Interviewer: The target is tellurite resistance protein TerB from Ekhidna: MKDVVKFRALIGIAQADGDFDSAEKEFIRNLAELEGLSMKELKELLQTADKTGNLVKDLDFDDKIDILTYMVKLMKIDGKVLISEIKFCEKVARGLGFEEKSIGFLSGIIEGNPTDTPNFGSIKHRMRKYIIE

The starting antibody Fv, with heavy (H:) and light (L:) chains each numbered sequentially, is: VH: DVQLQESGPSLVKPSQTLSLTCSVTGDSVTSSEWSWIRKFPGNRLEYMGYVSTQGRTDYNPSLKSRISITRDTSKNQYYLDLNSVTTEDTATYYCANSSDDYWGQGTLVTVSA VL: DIVLTQSPATLSVTPGNSVSLSCRASQSLSFVLHWYQQKSHESPRLLIKYIMSKLSGIPSRFSGSGSGTDFTLSINSVETEDFGMYFCQQDLGPHYTFGGGTKLEIK

Co-folded model of the target and the binder:
């Protein structure tokens, strides 16, 4: 996920409840590094982030699946999953309109290897059952 | 504080439908995921299925042809229907939101001729 | 189905001693492994969520560990109130399963 628009939406969700803590900021920094977003670009996004729902409205279904998929991949990348990472991924899932249990499901089918490409076709199909609407 | 209470028959005959009600107080039946879990003689637990906040259901595949979980938002209740029961369905039935640690007291249902 | 195999089926312990309860999965799990306690005549009680995260009010003598297919619930210095059934549960969705349980009883 290298799309600046997706990172803006992610930051907006993180800020929306007024509880954008250091663990969430560190997760986003690590995701930006994994996806090749420069620290300058990330700093600019953090300074200009919009915490309204408008940014999420600009995302299509594919964008939302992409965000969650790479977040879960990052969460698993070193073989240790932190409770703070689980909770942040669940918060983002809820903000994107998915049930929080979708994170556990994704974690079971996504490998944390940096070189692996997720199977979006299968993930998209199976994630439809977790849509909140 | 959330409270769950099961109600329904304690005795059901083979081939009939087992129907149970869970009454929810302290939360809306649409605000959480609600499940049915049963405990067999011999202390084994089985997750039967759930209804999501959006009203979608997922069922244990071994029960999928016989089970239905529904809800009534006006009564703040959700329901279990299990068709074509046999003596092997004798169990204590719990309504629950197990991930938030809310459980009913459980109700023993005996399936016997 | 993901099968969870708990061992031993029964574990006899003198209060004050420490024990470990094993849960093994038929396939690798992520973090969605939980532990429940059920005492006689009570409903199940969630002790530990996500392998190691204790719920509020759970005594410090309980801890969880593990990864992959092997998970452990540890109880340091067992107290008489701890006797009962212990279950692991996975919710990798959509189909959730429980382990067969371990009965913890007084020696």
């Amino acid at each position: 996920m290298k799309d600046v628009v997706k990172f803006r939406a992610l930051i907006g969700i993180a800020q929306a409840d007024g509880d954008f803590d250091s663990a969430e900021k560190e997760f986003i920094r690590n995701l930006a590094e994994l996806e090749g977003l420069s620290m300058k670009e990330l700093k600019e996004l953090l300074q200009t982030a919009d915490k309204t729902g408008n940014l999420v409205k600009d995302l299509d279904f594919d964008d939302k699946i992409d965000i969650l998929t790479y977040m879960v991949k990052l969460m698993k990348i070193d073989g240790k999953v932190l409770i703070s990472e689980i909770k942040f991924c669940e918060k983002v899932a809820r903000g994107l309109g998915f049930e929080e249990k979708s994170i556990g499901f994704l974690s079971g089918i996504i490998e944390g290897n940096p070189t692996d490409t997720p199977n979006f076709g299968s993930i998209k199909h199976r994630m439809r059952k977790y849509i909140i609407e | 504080d959330v409270q769950l209470q099961e109600s329904g028959p304690s005795l059901v005959k083979p081939s009939q439908t087992l129907s149970l009600t869970c009454s929810v107080t302290g939360d809306s039946v649409t605000s959480s995921e609600w499940s049915w879990i049963r405990k067999f003689p011999g202390n084994r637990l089985e997750y039967m299925g759930y209804v999501s906040t959006q009203g979608r259901t997922d069922y244990n595949p071994s029960l999928k042809s016989r089970i239905s979980i529904t809800r009534d938002t006006s009564k703040n209740q959700y329901y279990l229907d299990l068709n074509s029961v046999t003596t092997e369905d004798t169990a204590t039935y719990y309504c629950a939101n197990s991930s938030d640690d809310y459980w009913g007291q459980g109700t023993l249902v005996t399936v016997s001729a | 189905d993901i099968v969870l195999t708990q061992s031993p089926a029964t574990l006899s312990v003198t209060p004050g001693n420490s024990v470990s309860l094993s849960c093994r999965a038929s396939q690798s799990l992520s973090f969605v492994l939980h532990w429940y306690q059920q005492k006689s005549h009570e409903s199940p009680r969630l002790l530990i969520k996500y392998i190691m995260s204790k719920l509020s009010g759970i005594p410090s003598r309980f801890s969880g560990s593990g990864s992959g297919t092997d998970f452990t619930l540890s109880i340091n210095s067992v107290e008489t109130e701890d006797f009962g059934m212990y279950f692991c549960q996975q919710d990798l969705g959509p189909h959730y399963t429980f382990g067969g349980g371990t009965k913890l009883e007084i020696k």

Designer: All structures and binding outcomes here are computed, not measured.

Interviewer: What does L:Ser30 to Arg do to affinity?

Designer: It sharply reduces predicted affinity. The serine touches and hydrogen-bonds to target Ser107. The mutant has no reliable pose, so I can only infer that arginine is too long for this close contact.

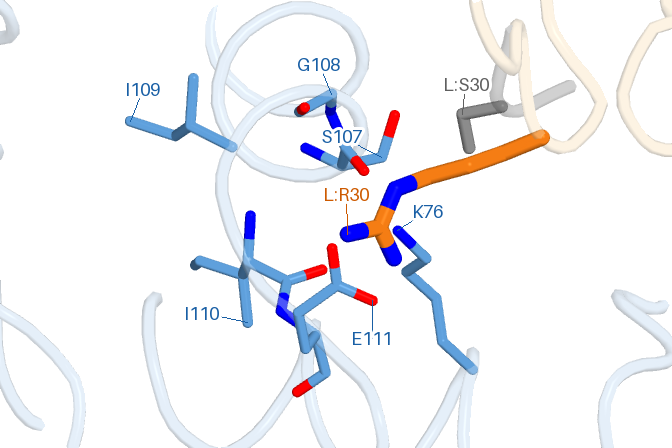
L:Ser30 to Arg, overlaid on the earlier pose near target Ser107, with the old side chain gray, the new orange and target residues blue. Each close-up shows one of several predicted models, with close polar atoms joined by dashes; some don't hold up in repeat predictions, and the text doesn't count them.

Interviewer: Which way does affinity shift with L:Tyr50 to Trp, L:Pro94 to Ala and L:Tyr96 to Asp?

Designer: Steeply downward, by prediction. In the starting design, still our template, L:Tyr50 rests on target Ile86 and hydrogen-bonds to Glu90, while L:Tyr96 touches and hydrogen-bonds to target Lys101. L:Pro94 only grazes the target. The new contacts are uncertain, but losing both tyrosine hydroxyls may contribute.

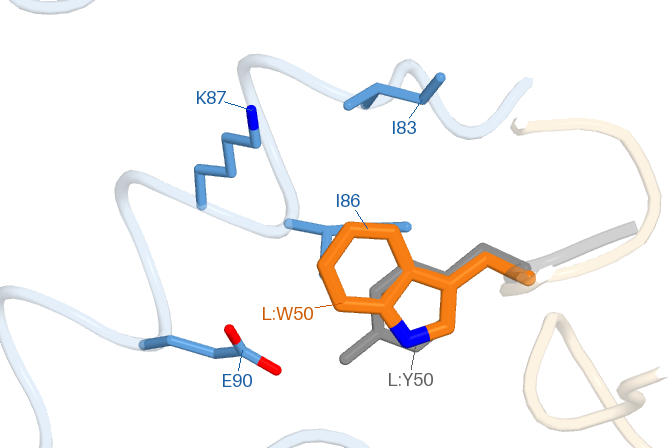
L:Tyr50 to Trp near target Ile86 and Glu90.

Interviewer: Is the mutant with L:Ser30 to Leu, L:Asp91 to Glu and L:Leu92 to Trp a downgrade?

Designer: Yes, a large predicted downgrade. The original residues meet target Ser107, Lys101 (faintly) and Gly108, respectively. Every replacement is bigger, so crowding is plausible, though the mutant cannot be placed with confidence.

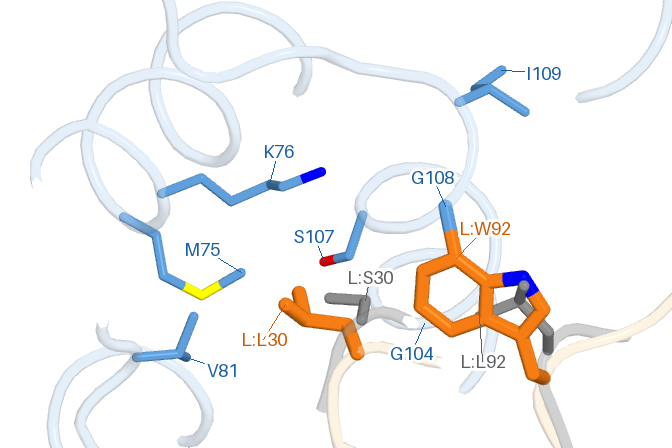
L:Leu92 to Trp and L:Ser30 to Leu near target Ser107 and Gly108.

Interviewer: Do H:Gln54 to Met, H:Arg56 to His and L:Phe31 to Tyr reduce affinity?

Designer: No, predicted affinity stays about the same. Methionine still touches target Ile132 and Glu133 but loses a backbone hydrogen bond, and histidine gives up arginine's bonds to the target backbone at Lys129 and Ile131. Tyrosine keeps phenylalanine's place on the target's hydrophobic patch of Met75, Val81, Ile86 and Ile103, adding a bond to the Gly104 backbone. L:Asp91 also gains a salt bridge to target Lys101. Gains and losses may cancel, and the template stays.

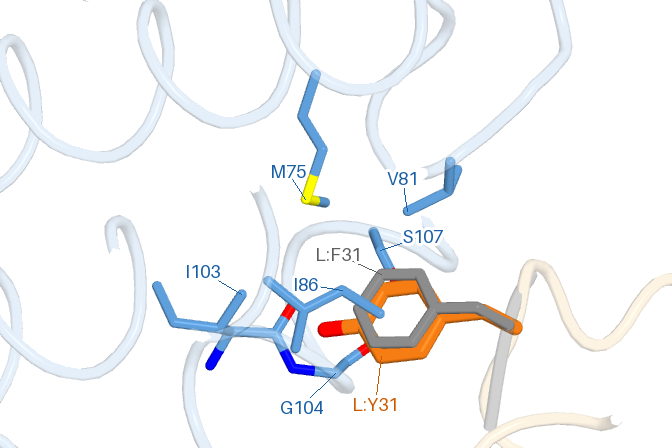
L:Phe31 to Tyr among target Met75, Ile86 and Gly104.

Interviewer: Should I prioritize H:Ser99 to Tyr?

Designer: Yes, predicted binding rises, and this becomes the template. Serine makes no lasting contact, whereas tyrosine lies against target Lys101 and hydrogen-bonds to Glu90. That reach probably explains the gain, although other contacts shift too: L:Asp91 gains a salt bridge to target Lys101, and H:Asp58 loses one to target Lys129.

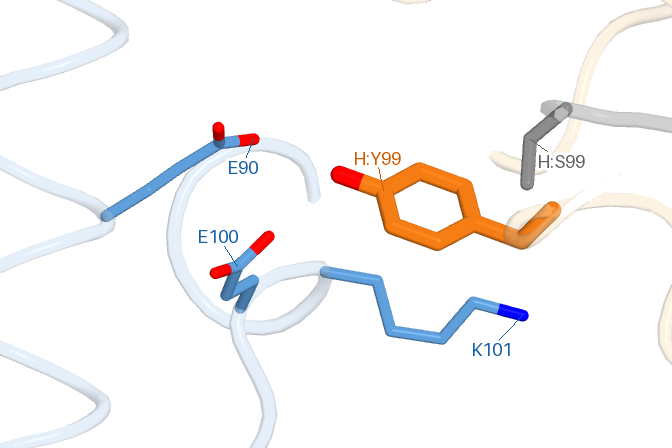
H:Ser99 to Tyr near target Glu90 and Lys101.

Interviewer: Would L:Ser53 to Asn bind more weakly than the template, or more strongly?

Designer: Much more weakly, the prediction says. Serine sits against target Ile83. A larger polar amide may fit poorly beside that hydrophobic side chain, but there is no dependable pose to confirm it.

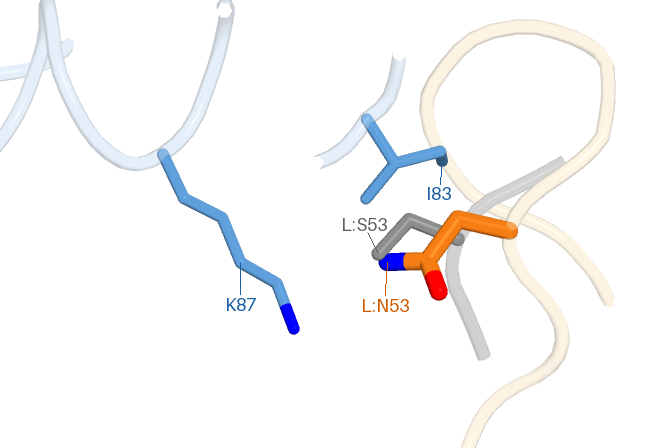
L:Ser53 to Asn near target Ile83 and Lys87.

Interviewer: What do H:Glu33 to Thr and H:Thr53 to Asp do to affinity?

Designer: They greatly reduce modelled affinity. H:Glu33 forms a salt bridge with target Lys101, and H:Thr53 hydrogen-bonds to target Glu99 and the Ile131 backbone. The mutant's pose is unresolved, but removing the bridging charge or putting an acid beside Glu99 could each hurt.

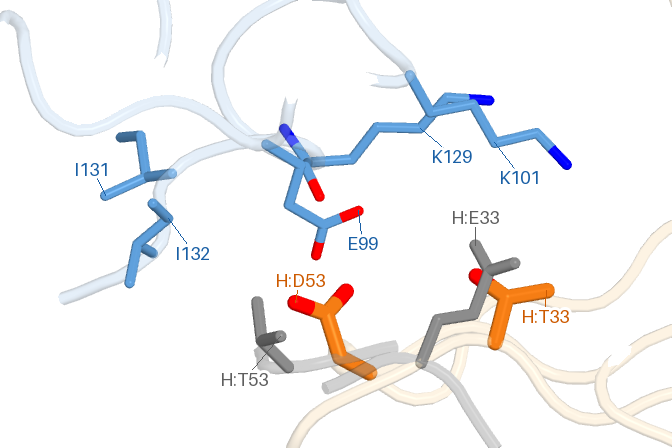
H:Thr53 to Asp and H:Glu33 to Thr near target Glu99 and Lys101.

Interviewer: Which direction does L:Pro94 to Gln move affinity?

Designer: Neither; computed affinity is about unchanged. Neither residue holds a contact with the target, which probably explains the tolerance. The template keeps proline.

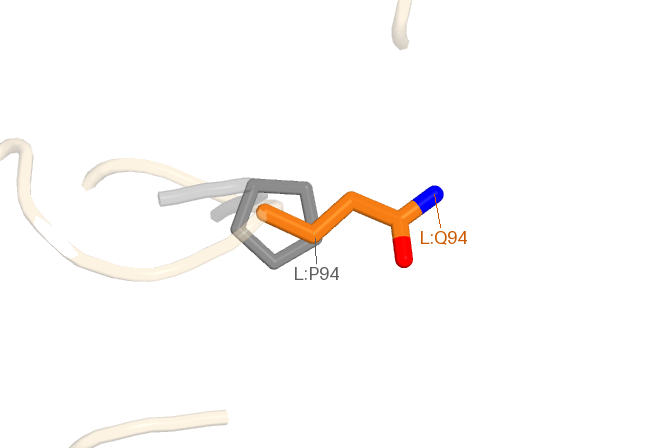
L:Pro94 to Gln, with no target residue close enough to draw.

Interviewer: Is combining H:Thr53 to Ile, H:Gln54 to Gly and L:Pro94 to Gln a downgrade?

Designer: No, it is a large predicted upgrade, and all three enter the template. Isoleucine trades threonine's hydrogen bonds for hydrophobic contact with target Ile132. Glycine drops glutamine's contacts with target Ile131 and Glu133, while H:Ser52 gains a hydrogen bond and H:Arg56 a salt bridge to target Glu99. The loop may settle better, even though H:Tyr99 loses its bond to target Glu90. L:Gln94 only brushes target Lys129 and is neutral alone, which points toward the heavy-chain pair without separating them.

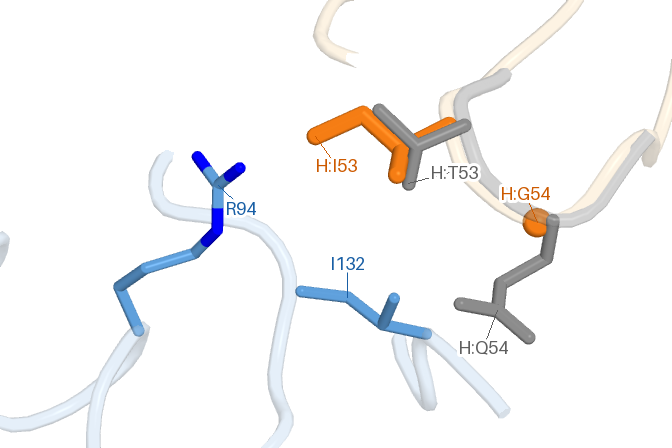
H:Thr53 to Ile and H:Gln54 to Gly near target Arg94 and Ile132, with the old binder overlaid on the new pose.

Interviewer: Do H:Ser31 to Asn, H:Ser98 to Leu and L:Phe31 to Met reduce affinity?

Designer: Yes, predicted affinity falls a long way. H:Ser31 has no stable contact, but the H:Ser98 backbone bonds to target Lys101, and L:Phe31 covers the hydrophobic patch. Leucine might disturb the loop, or methionine might replace a flat ring poorly; without a trustworthy pose, I cannot tell.

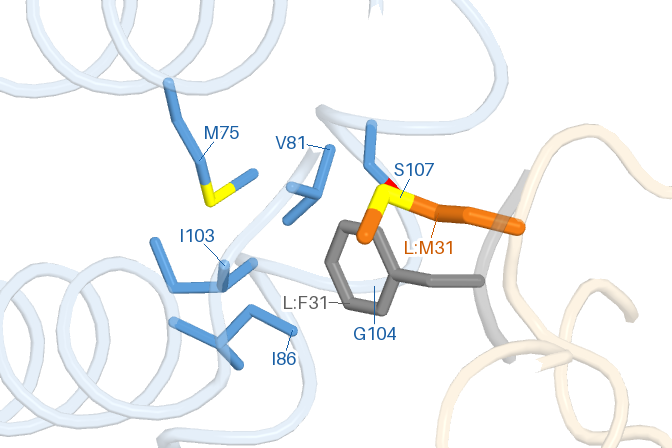
L:Phe31 to Met among target Met75, Val81 and Ile86.

Interviewer: Should I prioritize H:Glu33 to Lys with L:Tyr50 to Phe?

Designer: No, expected binding drops sharply. Lysine puts a positive charge where glutamate pairs with target Lys101, and phenylalanine lacks the hydroxyl that bonds to target Glu90. Either could be responsible, and the mutant's contacts remain uncertain.

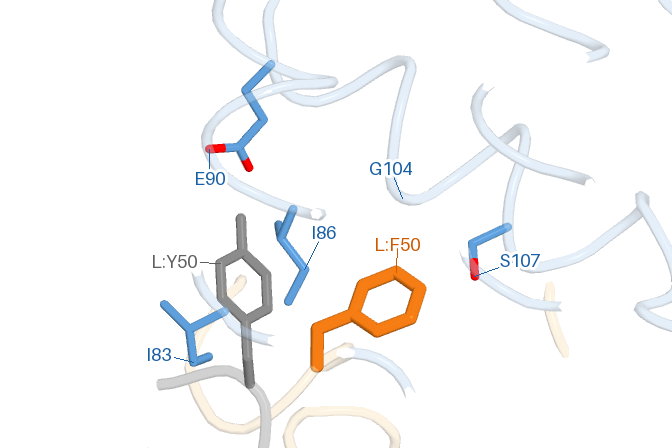
L:Tyr50 to Phe near target Ile83, Ile86 and Glu90.

Interviewer: Would L:Tyr96 to Asn make binding weaker or stronger?

Designer: Weaker, in the prediction. Tyrosine lies against target Lys101, which the shorter asparagine scarcely reaches. H:Arg56 also loses its salt bridge to target Glu99. Contacts regained elsewhere, including H:Asp58 with target Lys129, apparently do not compensate.

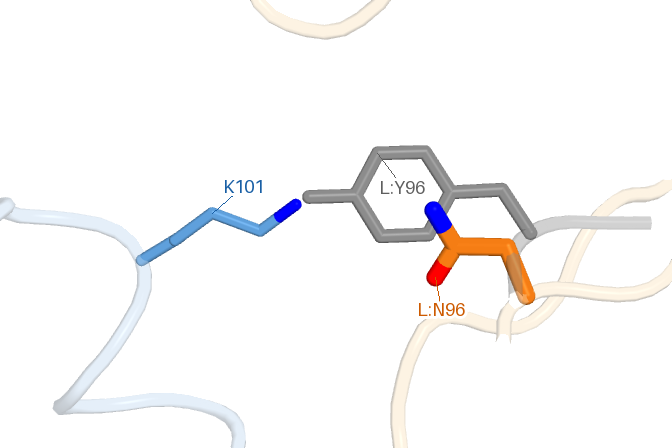
L:Tyr96 to Asn beside target Lys101.

Interviewer: What do H:Ser52 to Asn and L:Asp91 to Gly do to affinity?

Designer: They reduce predicted affinity. Asparagine keeps serine's hydrogen bond to target Glu99 and adds one to the Ile131 backbone. Glycine, however, loses the salt bridge to target Lys101, and H:Glu33 and H:Tyr99 stop packing against that lysine. I suspect those losses dominate, though neither mutation is tested alone.

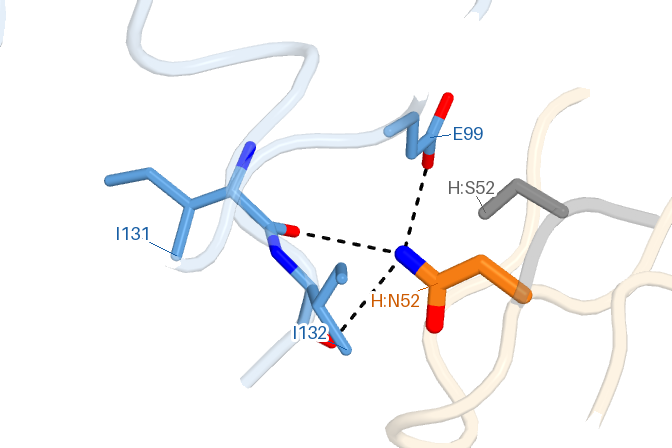
H:Ser52 to Asn near target Glu99 and Ile131.

Interviewer: Predict the shift for L:Ser30 to Arg, L:Phe31 to Thr and L:Leu92 to Ile.

Designer: Downward; computed affinity drops steeply. No clear pose emerges. The arginine is already damaging alone in the starting design, and threonine probably cannot cover the hydrophobic patch as phenylalanine does. L:Leu92 only skims target Gly104, Phe105 and Gly108, so its part is unclear.

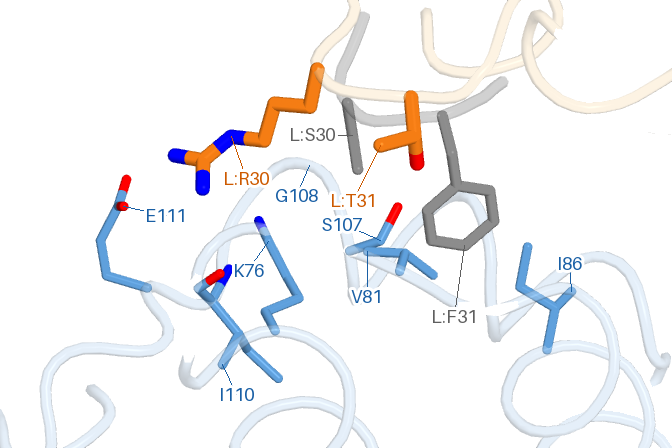
L:Phe31 to Thr and L:Ser30 to Arg, overlaid on the earlier pose near target Val81, Ile86 and Ser107.

Interviewer: Should L:Val32 to Thr with L:Gly93 to Asp count as a downgrade?

Designer: No, it is a predicted upgrade, and both join the template. Threonine sits against target Gly104, as valine does. Where glycine makes no persistent contact, aspartate forms salt bridges with target Arg126 and Lys129, hydrogen-bonds to Tyr130 and touches Phe105. L:Leu92 also gains a backbone bond to target Phe105. Matching this basic patch with an acid plausibly helps, but the result belongs to the pair.

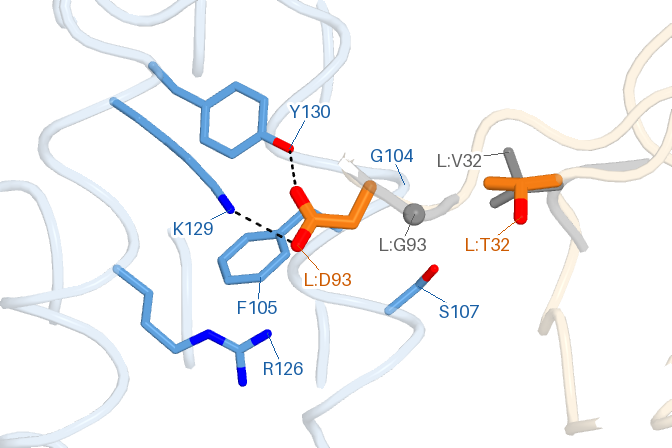
L:Gly93 to Asp and L:Val32 to Thr near target Gly104, Phe105, Arg126, Lys129 and Tyr130.

Interviewer: Which design is best overall?

Designer: That template, predicted to bind far better than the start. It carries H:Ile53, H:Gly54, H:Tyr99, L:Thr32, L:Asp93 and L:Gln94: VH: DVQLQESGPSLVKPSQTLSLTCSVTGDSVTSSEWSWIRKFPGNRLEYMGYVSIGGRTDYNPSLKSRISITRDTSKNQYYLDLNSVTTEDTATYYCANSYDDYWGQGTLVTVSA VL: DIVLTQSPATLSVTPGNSVSLSCRASQSLSFTLHWYQQKSHESPRLLIKYIMSKLSGIPSRFSGSGSGTDFTLSINSVETEDFGMYFCQQDLDQHYTFGGGTKLEIK

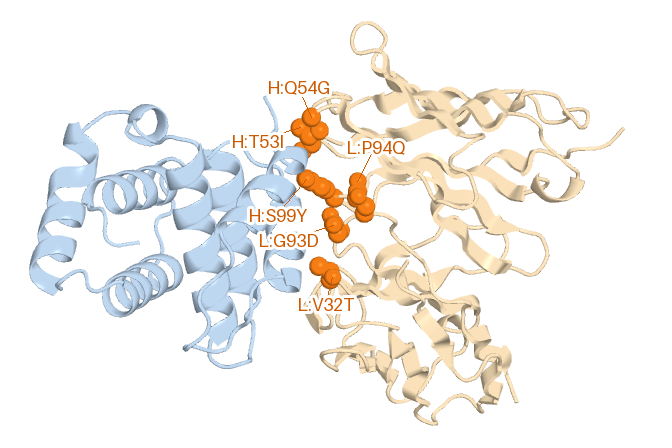
The final complex, with the target pale blue, the binder pale orange and side chains that differ from the start as orange spheres.

Interviewer: What does this target want from a binder?

Designer: The predictions favor surrounding target Lys101 with acids at H:33 and L:91 and tyrosines at H:99 and L:96. They favor an aromatic ring at L:31 on the hydrophobic patch, and tyrosine at L:50 to meet both target Ile86 and Glu90. As parts of combinations, they favor isoleucine at H:53 against target Ile132, glycine at H:54, and an acid at L:93 facing target Arg126 and Lys129.

They argue against enlarging the serines at L:30 and L:53 or shortening L:Tyr96. Less directly, they also discourage removing the acids around target Lys101 or adding one beside target Glu99.